Designing a small protein binder for a Leptospira dehydratase

The most distinctive residue at this site is a lysine on one of the target's helices, offering a binder both a positive charge and a long aliphatic stem. The target is 4a-hydroxytetrahydrobiopterin dehydratase from Leptospira, and the sequence used may be just one domain of it. The binder is an 86-residue minibinder. Every structure and binding effect described here is computed, and none has been measured.

Target sequence: MDPSELERIKKRIPSGWEIVSPEEIPVLEKTFHFTSYRSAVEFVNALAAIAEKMDHHPDLILRYNTVKVEVTTHSKKAITELDLSFVEKTEEVFLAL

Starting binder sequence: SVKNFPPVRVKLKGEDIVLVSFPDEDGDKVAVLFIRDGDTVTVTVIFKDKDGDTSTVTGTVEKGNTVTFTNKNGDSVTVIVEDDDD

The predicted pose of the binder on its target:
Amino acid sequence: MDPSELERIKKRIPSGWEIVSPEEIPVLEKTFHFTSYRSAVEFVNALAAIAEKMDHHPDLILRYNTVKVEVTTHSKKAITELDLSFVEKTEEVFLAL
Amino acid sequence: SVKNFPPVRVKLKGEDIVLVSFPDEDGDKVAVLFIRDGDTVTVTVIFKDKDGDTSTVTGTVEKGNTVTFTNKNGDSVTVIVEDDDD
Repeated sequence: MDPSELERIKKRIPSGWEIVSPEEIPVLEKTFHFTSYRSAVEFVNALAAIAEKMDHHPDLILRYNTVKVEVTTHSKKAITELDLSFVEKTEEVFLAL
Repeated sequence: SVKNFPPVRVKLKGEDIVLVSFPDEDGDKVAVLFIRDGDTVTVTVIFKDKDGDTSTVTGTVEKGNTVTFTNKNGDSVTVIVEDDDD
């Protein structure tokens, strides 16, 4: 992915998200913390419903009171507008919970 | 105590995914996720009390219809899905 494009993406991502590059594929990643396991489960379920509608699926790692969200566009080996849209939806769900 | 949230009115005219949330003065809140597939809207209602406990009710609403969602505690919200040619 072009370094200048990565810099533009870094300016667009919400607070707390990181770009990680396992195997040179950039991935948007953030860990969310919850006061209860049930709230973390509801977060995962809402994101899953959104992912199904968008036909764009993150990796979701649920632990006791945390959810780590990782999203990228594997077919393009890049962060795309779909990833940024998903990240914004993720933040909206978190604020609603 | 049982909470009757104000009605939620939505018109899904260009967006297939909409989230609406609002707290009340008592620290309770409701979040309503709308996902549209044609004339059918899947509605997920997440009730959250002041202690952070959540309960979720899911159902479908056809465009132009109104449905009241109620959790096991009796908390409720009425969802009004407007027809886009009204």

The starting design lays its beta strands across two target helices. The target's Lys53 forms a salt bridge with each of the binder's Asp16 and Asp37, and a hydrogen bond with the backbone of binder Arg36. Binder Ile17, Leu33 and Ile35 cover the surface around target Ala46, Ala49, Ile50 and Met54. Binder Leu19, Ser21, Lys29, Ile46 and Lys48 meet the end of the target chain, from Glu92 to Leu97, while binder Thr56 hydrogen bonds to target Glu42.

All mutations are in the binder. Each mutant is built on the best design so far, the incumbent, and compared with it.

1. Threonine 56 to serine ranks better than the starting design. This position on strand 5 keeps its hydrogen bond to the target's Glu42, since serine retains the hydroxyl and loses only a methyl group. Nearby, binder Thr54 gains a hydrogen bond to target Ser39 and comes into contact with Glu42. The smaller side chain may let this strand settle closer to the target. Ser56 is carried forward.

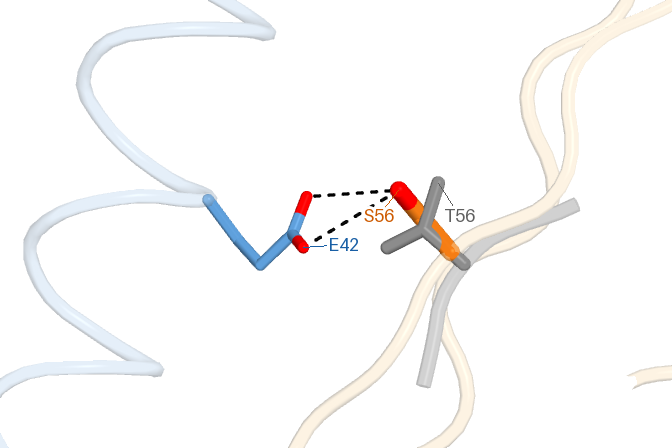
Threonine 56 to serine beside target Glu42, with the old side chain in gray, the new one in orange and target residues in blue. Throughout, dashed lines are the polar contacts of just the one model drawn; a bond that most other predictions lack is treated as absent in the text.

2. Aspartate 16 to threonine, together with serine 21 to isoleucine, ranks far worse. The prediction finds no reliable placement for this binder, so there are no new contacts to inspect. In the incumbent, loop residue Asp16 pairs with target Lys53, and Ser21 on strand 2 sits against target Ala96. Threonine removes the charge behind that salt bridge, and isoleucine adds branched bulk where a small residue was. Either or both could be responsible, and neither is kept.

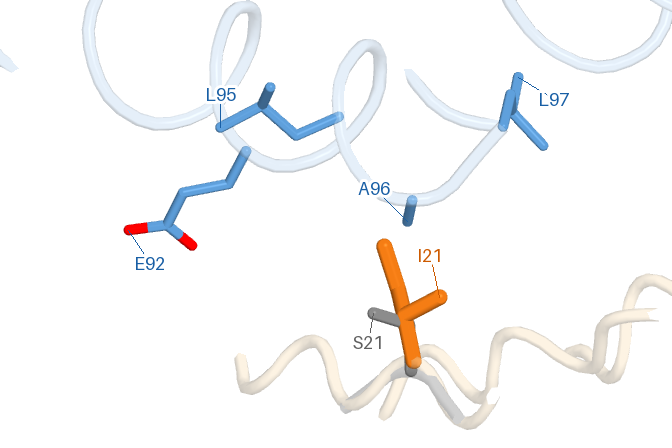
Serine 21 to isoleucine, with the mutant laid onto the earlier pose near target Glu92, Leu95, Ala96 and Leu97.

3. Serine 56 to lysine comes out behind in the prediction. A lysine might seem a natural partner for target Glu42, but the binder adopts a different pose, in which Lys56 hydrogen bonds to the backbone of target Leu95 and touches Ala96. The long side chain apparently suits the original arrangement less well than a short hydroxyl does. Ser56 stays.

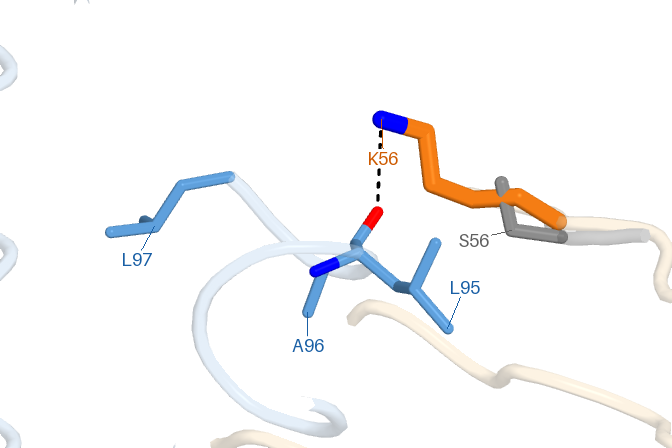
Serine 56 to lysine, with the old binder laid onto the new pose near target Leu95, Ala96 and Leu97.

4. With leucine 19 to valine, the mutant comes out ahead in the prediction. On strand 2, the leucine reaches the target's Glu92, Val93 and Ala96, whereas valine touches only Val93. In exchange, the backbone of binder Ile17 gains a hydrogen bond to target Lys89, and binder Lys29 gains one to the backbone of Leu97. Valine favors beta strands, and its shorter reach plausibly lets the neighboring groups close in. Val19 joins Ser56 in the incumbent.

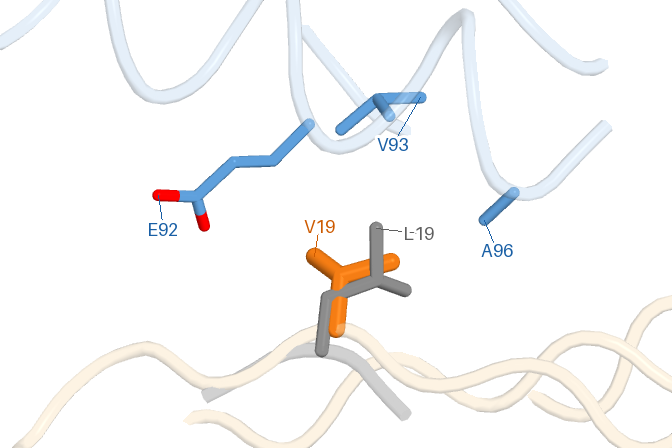
Leucine 19 to valine, facing target Glu92, Val93 and Ala96.

5. Alanine 31 to leucine, paired with glycine 59 to lysine, ranks worse. Ala31 on strand 3 rests against target Ala96, and leucine extends that contact to Leu97. Binder Ile35 also picks up target Ile50. Position 59 on strand 5 has no consistent contact with the target as either residue. Crowding at 31 or a disturbance of the binder's fold at 59 could explain the loss, but this mutant cannot separate them. Both mutations are dropped.

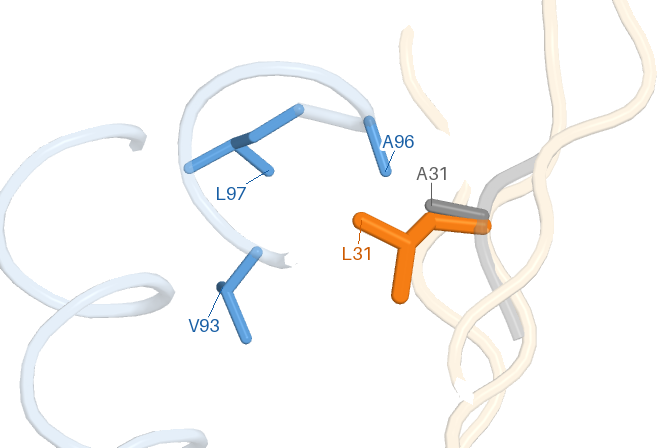
Alanine 31 to leucine, near target Val93, Ala96 and Leu97.

6. Threonine 54 to valine leaves the ranking about the same. Valine has nearly the shape of threonine but no hydroxyl, so this strand 5 position gives up its hydrogen bond to target Ser39. It still lies against Ser39 and Glu42 and now reaches Arg38 too. Elsewhere, binder Lys48 loses its hydrogen bond to the backbone of target Leu97. The extra nonpolar contact may roughly offset the losses. The incumbent keeps Thr54.

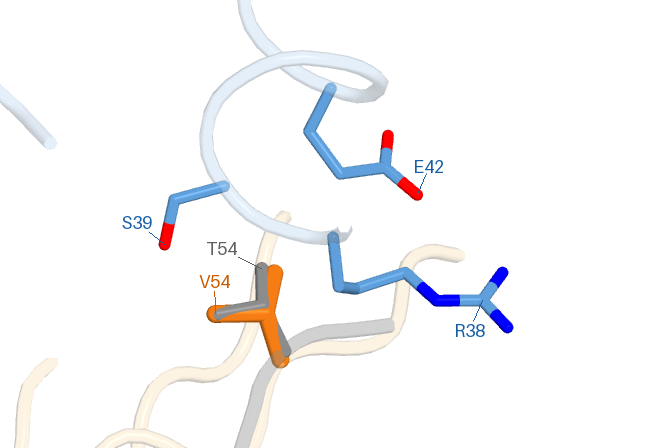
Threonine 54 to valine, beside target Arg38, Ser39 and Glu42.

7. Lysine 29 to glutamine plus leucine 33 to arginine falls far behind in the prediction, with no dependable model of the complex. Both positions are on strand 3. In the incumbent, Lys29 hydrogen bonds to the backbone of target Ala96 and Leu97, and Leu33 covers target Ala46 and Ile50. Glutamine shortens and neutralizes a side chain that reaches the target's C-terminus, while arginine brings a charge onto a hydrophobic patch. Both look costly, though their shares are unknown, and neither is kept.

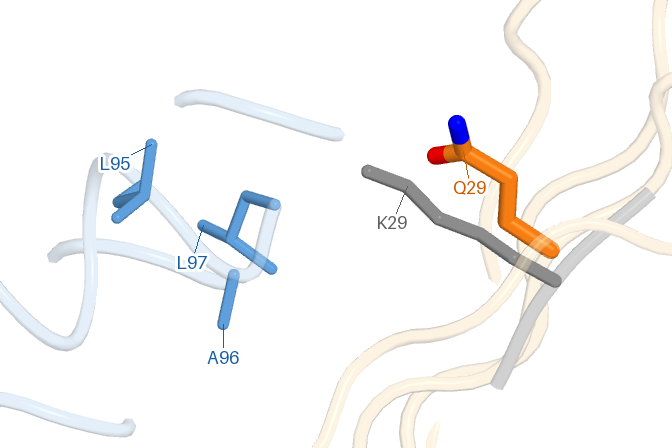
Lysine 29 to glutamine, with the mutant laid onto the earlier pose near target Leu95, Ala96 and Leu97.

8. Serine 21 to valine ranks far worse. Both residues touch target Ala96, so the contacts alone do not explain the drop. One possibility is that a beta-branched side chain is too bulky this close to the target's helix, which would also fit the isoleucine in mutant 2. Losing the hydroxyl could matter as well. Ser21 remains.

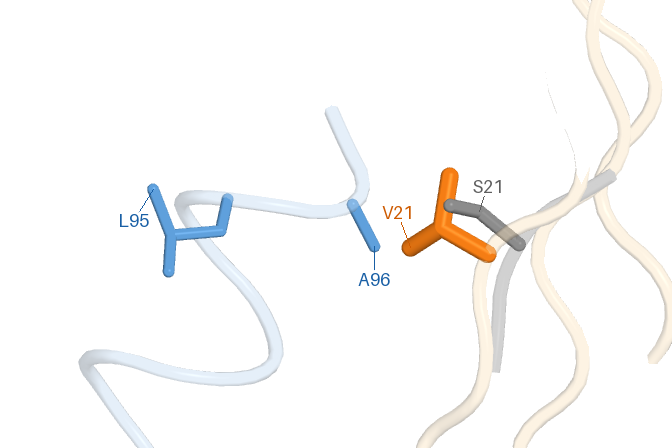
Serine 21 to valine, next to target Leu95 and Ala96.

9. Lysine 63 to valine, combined with threonine 66 to serine, ranks better. Position 63 is in a loop and position 66 is on strand 6, and neither engages the target consistently before or after. The only interface change is that binder Thr54 no longer presses against target Ser39, although their hydrogen bond remains. That does not account for the gain, which may arise within the binder itself and cannot be assigned to either mutation. Val63 and Ser66 are both carried forward.

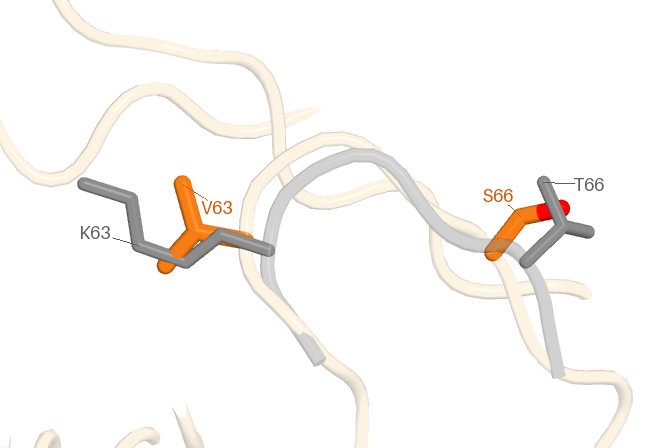
Lysine 63 to valine and threonine 66 to serine, with no target residue close enough to be drawn.

10. Threonine 54 to valine, now on the updated incumbent, makes no clear difference in the prediction. Valine again trades the hydrogen bond to target Ser39 for contact along Arg38, Ser39 and Glu42. This time binder Lys29 loses its close packing with target Leu97. The similar result on two backgrounds suggests that the hydroxyl at 54 is dispensable when the shape is preserved. Thr54 is retained.

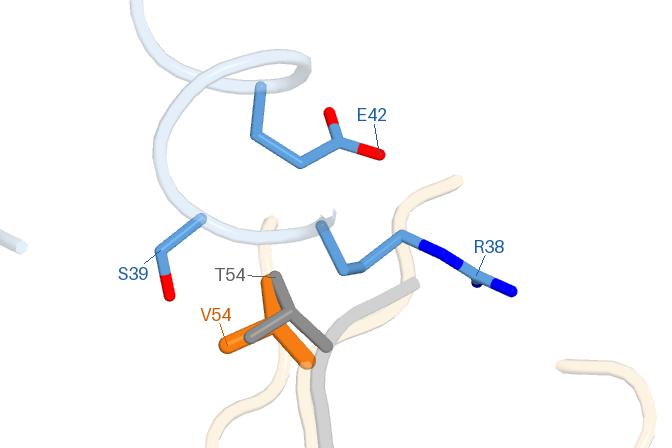
Threonine 54 to valine, alongside target Arg38, Ser39 and Glu42.

11. Serine 21 to valine, with aspartate 49 to threonine, comes out behind in the prediction. Val21 touches target Ala96 as serine does, position 49 on strand 4 forms no lasting target contact either way, and binder Lys29 again loses its packing with Leu97. Given mutant 8, valine is the likelier cause. The drop is smaller here, but the background has also changed, so Thr49 cannot be credited with softening it. Neither mutation is adopted.

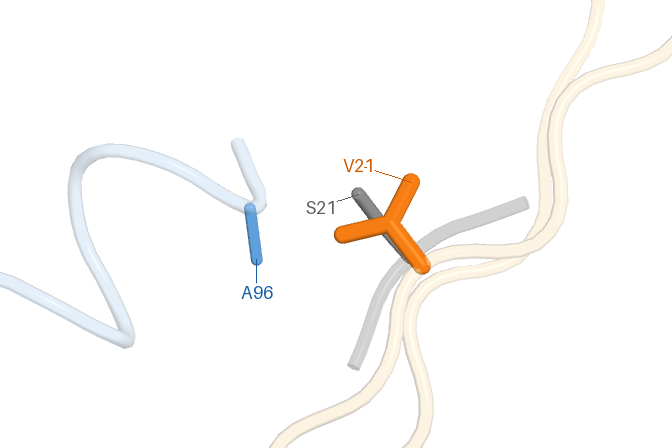
Serine 21 to valine, against target Ala96.

12. Alanine 31 to leucine on its own ranks worse. As in mutant 5, leucine reaches target Leu97 in addition to Ala96, but this time the loss can be pinned on this position. The binder's sheet probably lies too close to the end of the target chain for much more than a methyl group, so added hydrophobic contact may come at the price of a poorer fit. Ala31 stays.

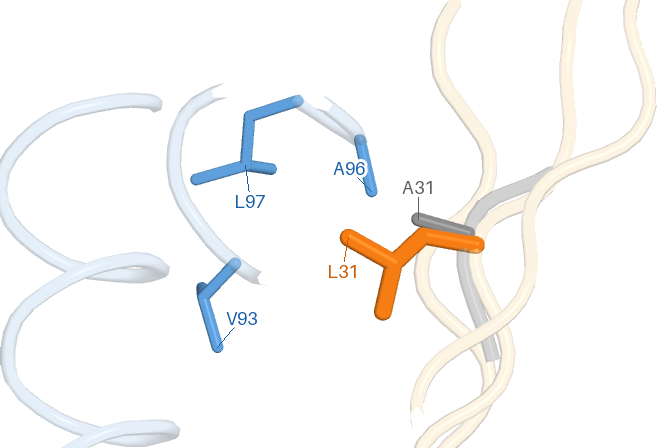
Alanine 31 to leucine, facing target Val93, Ala96 and Leu97.

13. Phenylalanine 69 to leucine ranks about level with the incumbent. This strand 6 position makes no regular contact with the target as either residue. Leucine preserves the hydrophobic character, which may be all the binder needs here. Phe69 is kept.

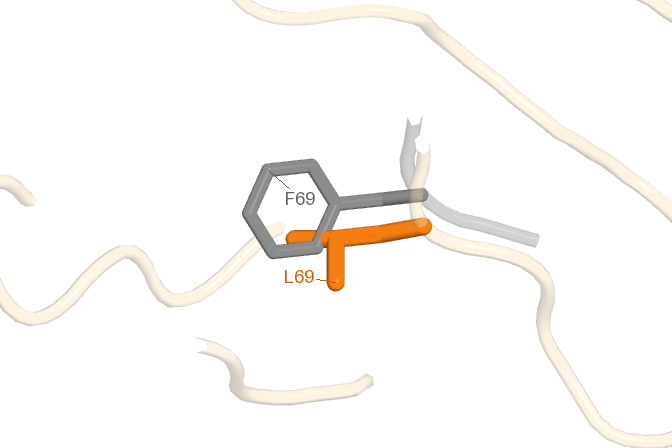
Phenylalanine 69 to leucine, with no target residue near enough to be drawn.

14. For aspartate 37 to tyrosine, the ranking is essentially unchanged. Asp37 on strand 3 forms a salt bridge with target Lys53 in the starting design, but only grazes it in the incumbent. Tyrosine lies against the lysine, as aromatic rings often do. With binder Asp16 still supplying a counter-charge, there seems little to lose or gain at 37. The aspartate remains.

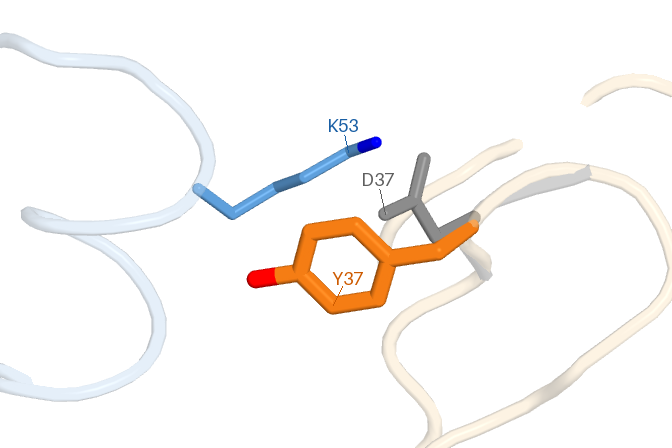
Aspartate 37 to tyrosine, beside target Lys53.

15. Isoleucine 46 to leucine ranks worse. Either side chain on strand 4 touches both Glu42 and Leu97 of the target, so the contacts give no explanation. The two residues are the same size but branch differently, and isoleucine may fit the space better or support the strand more firmly. Ile46 stays.

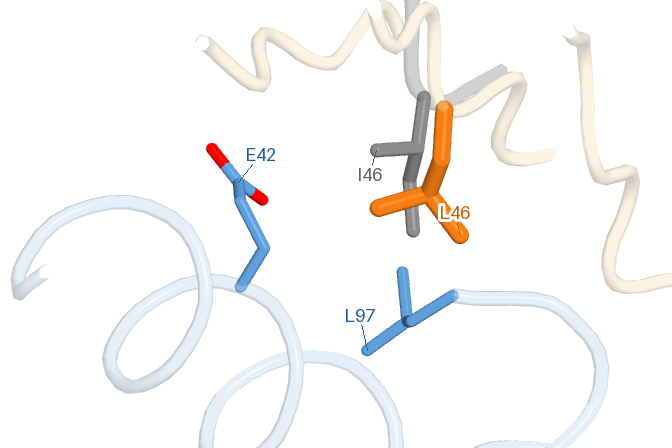
Isoleucine 46 to leucine, near target Glu42 and Leu97.

16. Serine 56 to glutamine trails the incumbent in the prediction. Glutamine still touches target Glu42 but no longer hydrogen bonds to it. Its amide is a capable donor, so the likely problem is that it sits too far out along the side chain for such a close partner. Ser56 is retained.

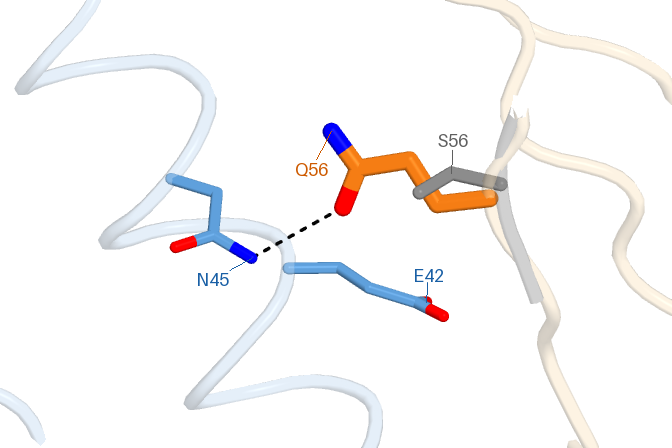
Serine 56 to glutamine, near target Glu42 and Asn45.

17. Isoleucine 17 to glutamate, along with threonine 54 to arginine, ranks far worse, and the prediction cannot place the binder with confidence. In the incumbent, Ile17 on strand 2 nestles among target Ile50, Met54 and the stems of Lys53 and Lys89. Despite those lysines, glutamate would probably pay heavily for burying its charge there. Arg54 replaces a compact residue that bonds to target Ser39, and brings a positive charge near target Arg38. Neither mutation is tested alone, and both are dropped.

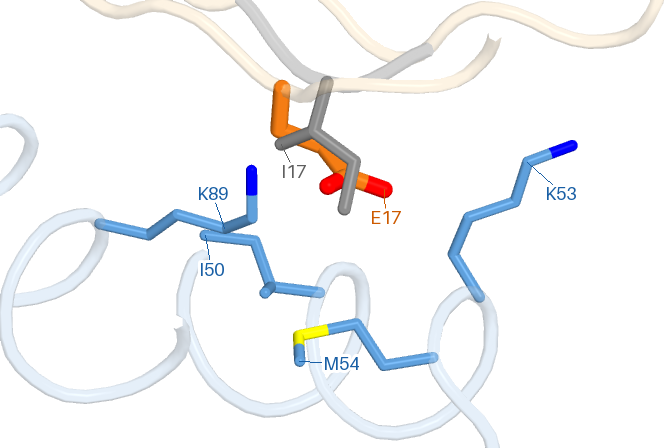
Isoleucine 17 to glutamate, among target Ile50, Lys53, Met54 and Lys89.

18. Serine 56 to arginine comes out behind in the prediction. Arginine does form a salt bridge with target Glu42, and binder Glu15 gains another with target Lys89. Exposed salt bridges often contribute little, however, because they compete with water and restrain flexible side chains. Since lysine and glutamine also rank below serine, and serine ranks above threonine, small size seems to matter more here than complementary charge. Ser56 stays.

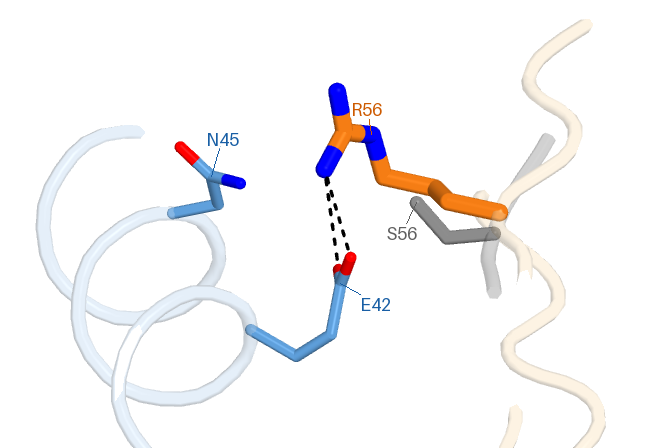
Serine 56 to arginine, near target Glu42 and Asn45.

The best design overall is mutant 9, which carries threonine 56 to serine, leucine 19 to valine, lysine 63 to valine and threonine 66 to serine. It ranks far better than the starting design, and its interface is predicted with confidence.

Final binder sequence: SVKNFPPVRVKLKGEDIVVVSFPDEDGDKVAVLFIRDGDTVTVTVIFKDKDGDTSSVTGTVEVGNSVTFTNKNGDSVTVIVEDDDD

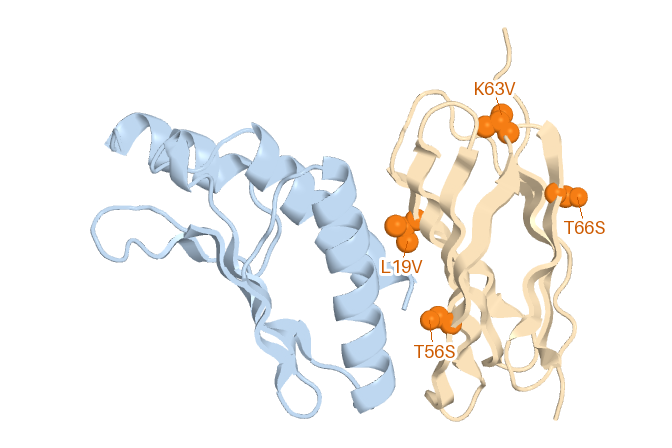
The whole final complex, with the target in pale blue, the binder in pale orange and the side chains that differ from the start as orange spheres.

For this target, the predictions favor a close-fitting sheet with a hydrophobic center. Binder Ile17, Leu33 and Ile35 cover the patch around target Ala46, Ala49, Ile50 and Met54. Target Lys53 is held by binder Asp16 and the backbone of Arg36, while position 37 accepts aspartate or tyrosine. At the target's C-terminal end, the favored binder residues are compact: Val19 against Val93, and Ser21 and Ala31 against Ala96. Binder Lys29 and Lys48 bond to the backbone there, and Ile46 spans target Leu97 and Glu42. Glu42 is best met by serine at binder position 56, with threonine or valine at 54.

The predictions argue against added bulk at binder positions 19, 21 and 31, leucine at 46, and long side chains at 56, even of complementary charge. Putting charges at 17 or 33, or removing them at 16 or 29, also looks risky, though that evidence comes only from double mutants.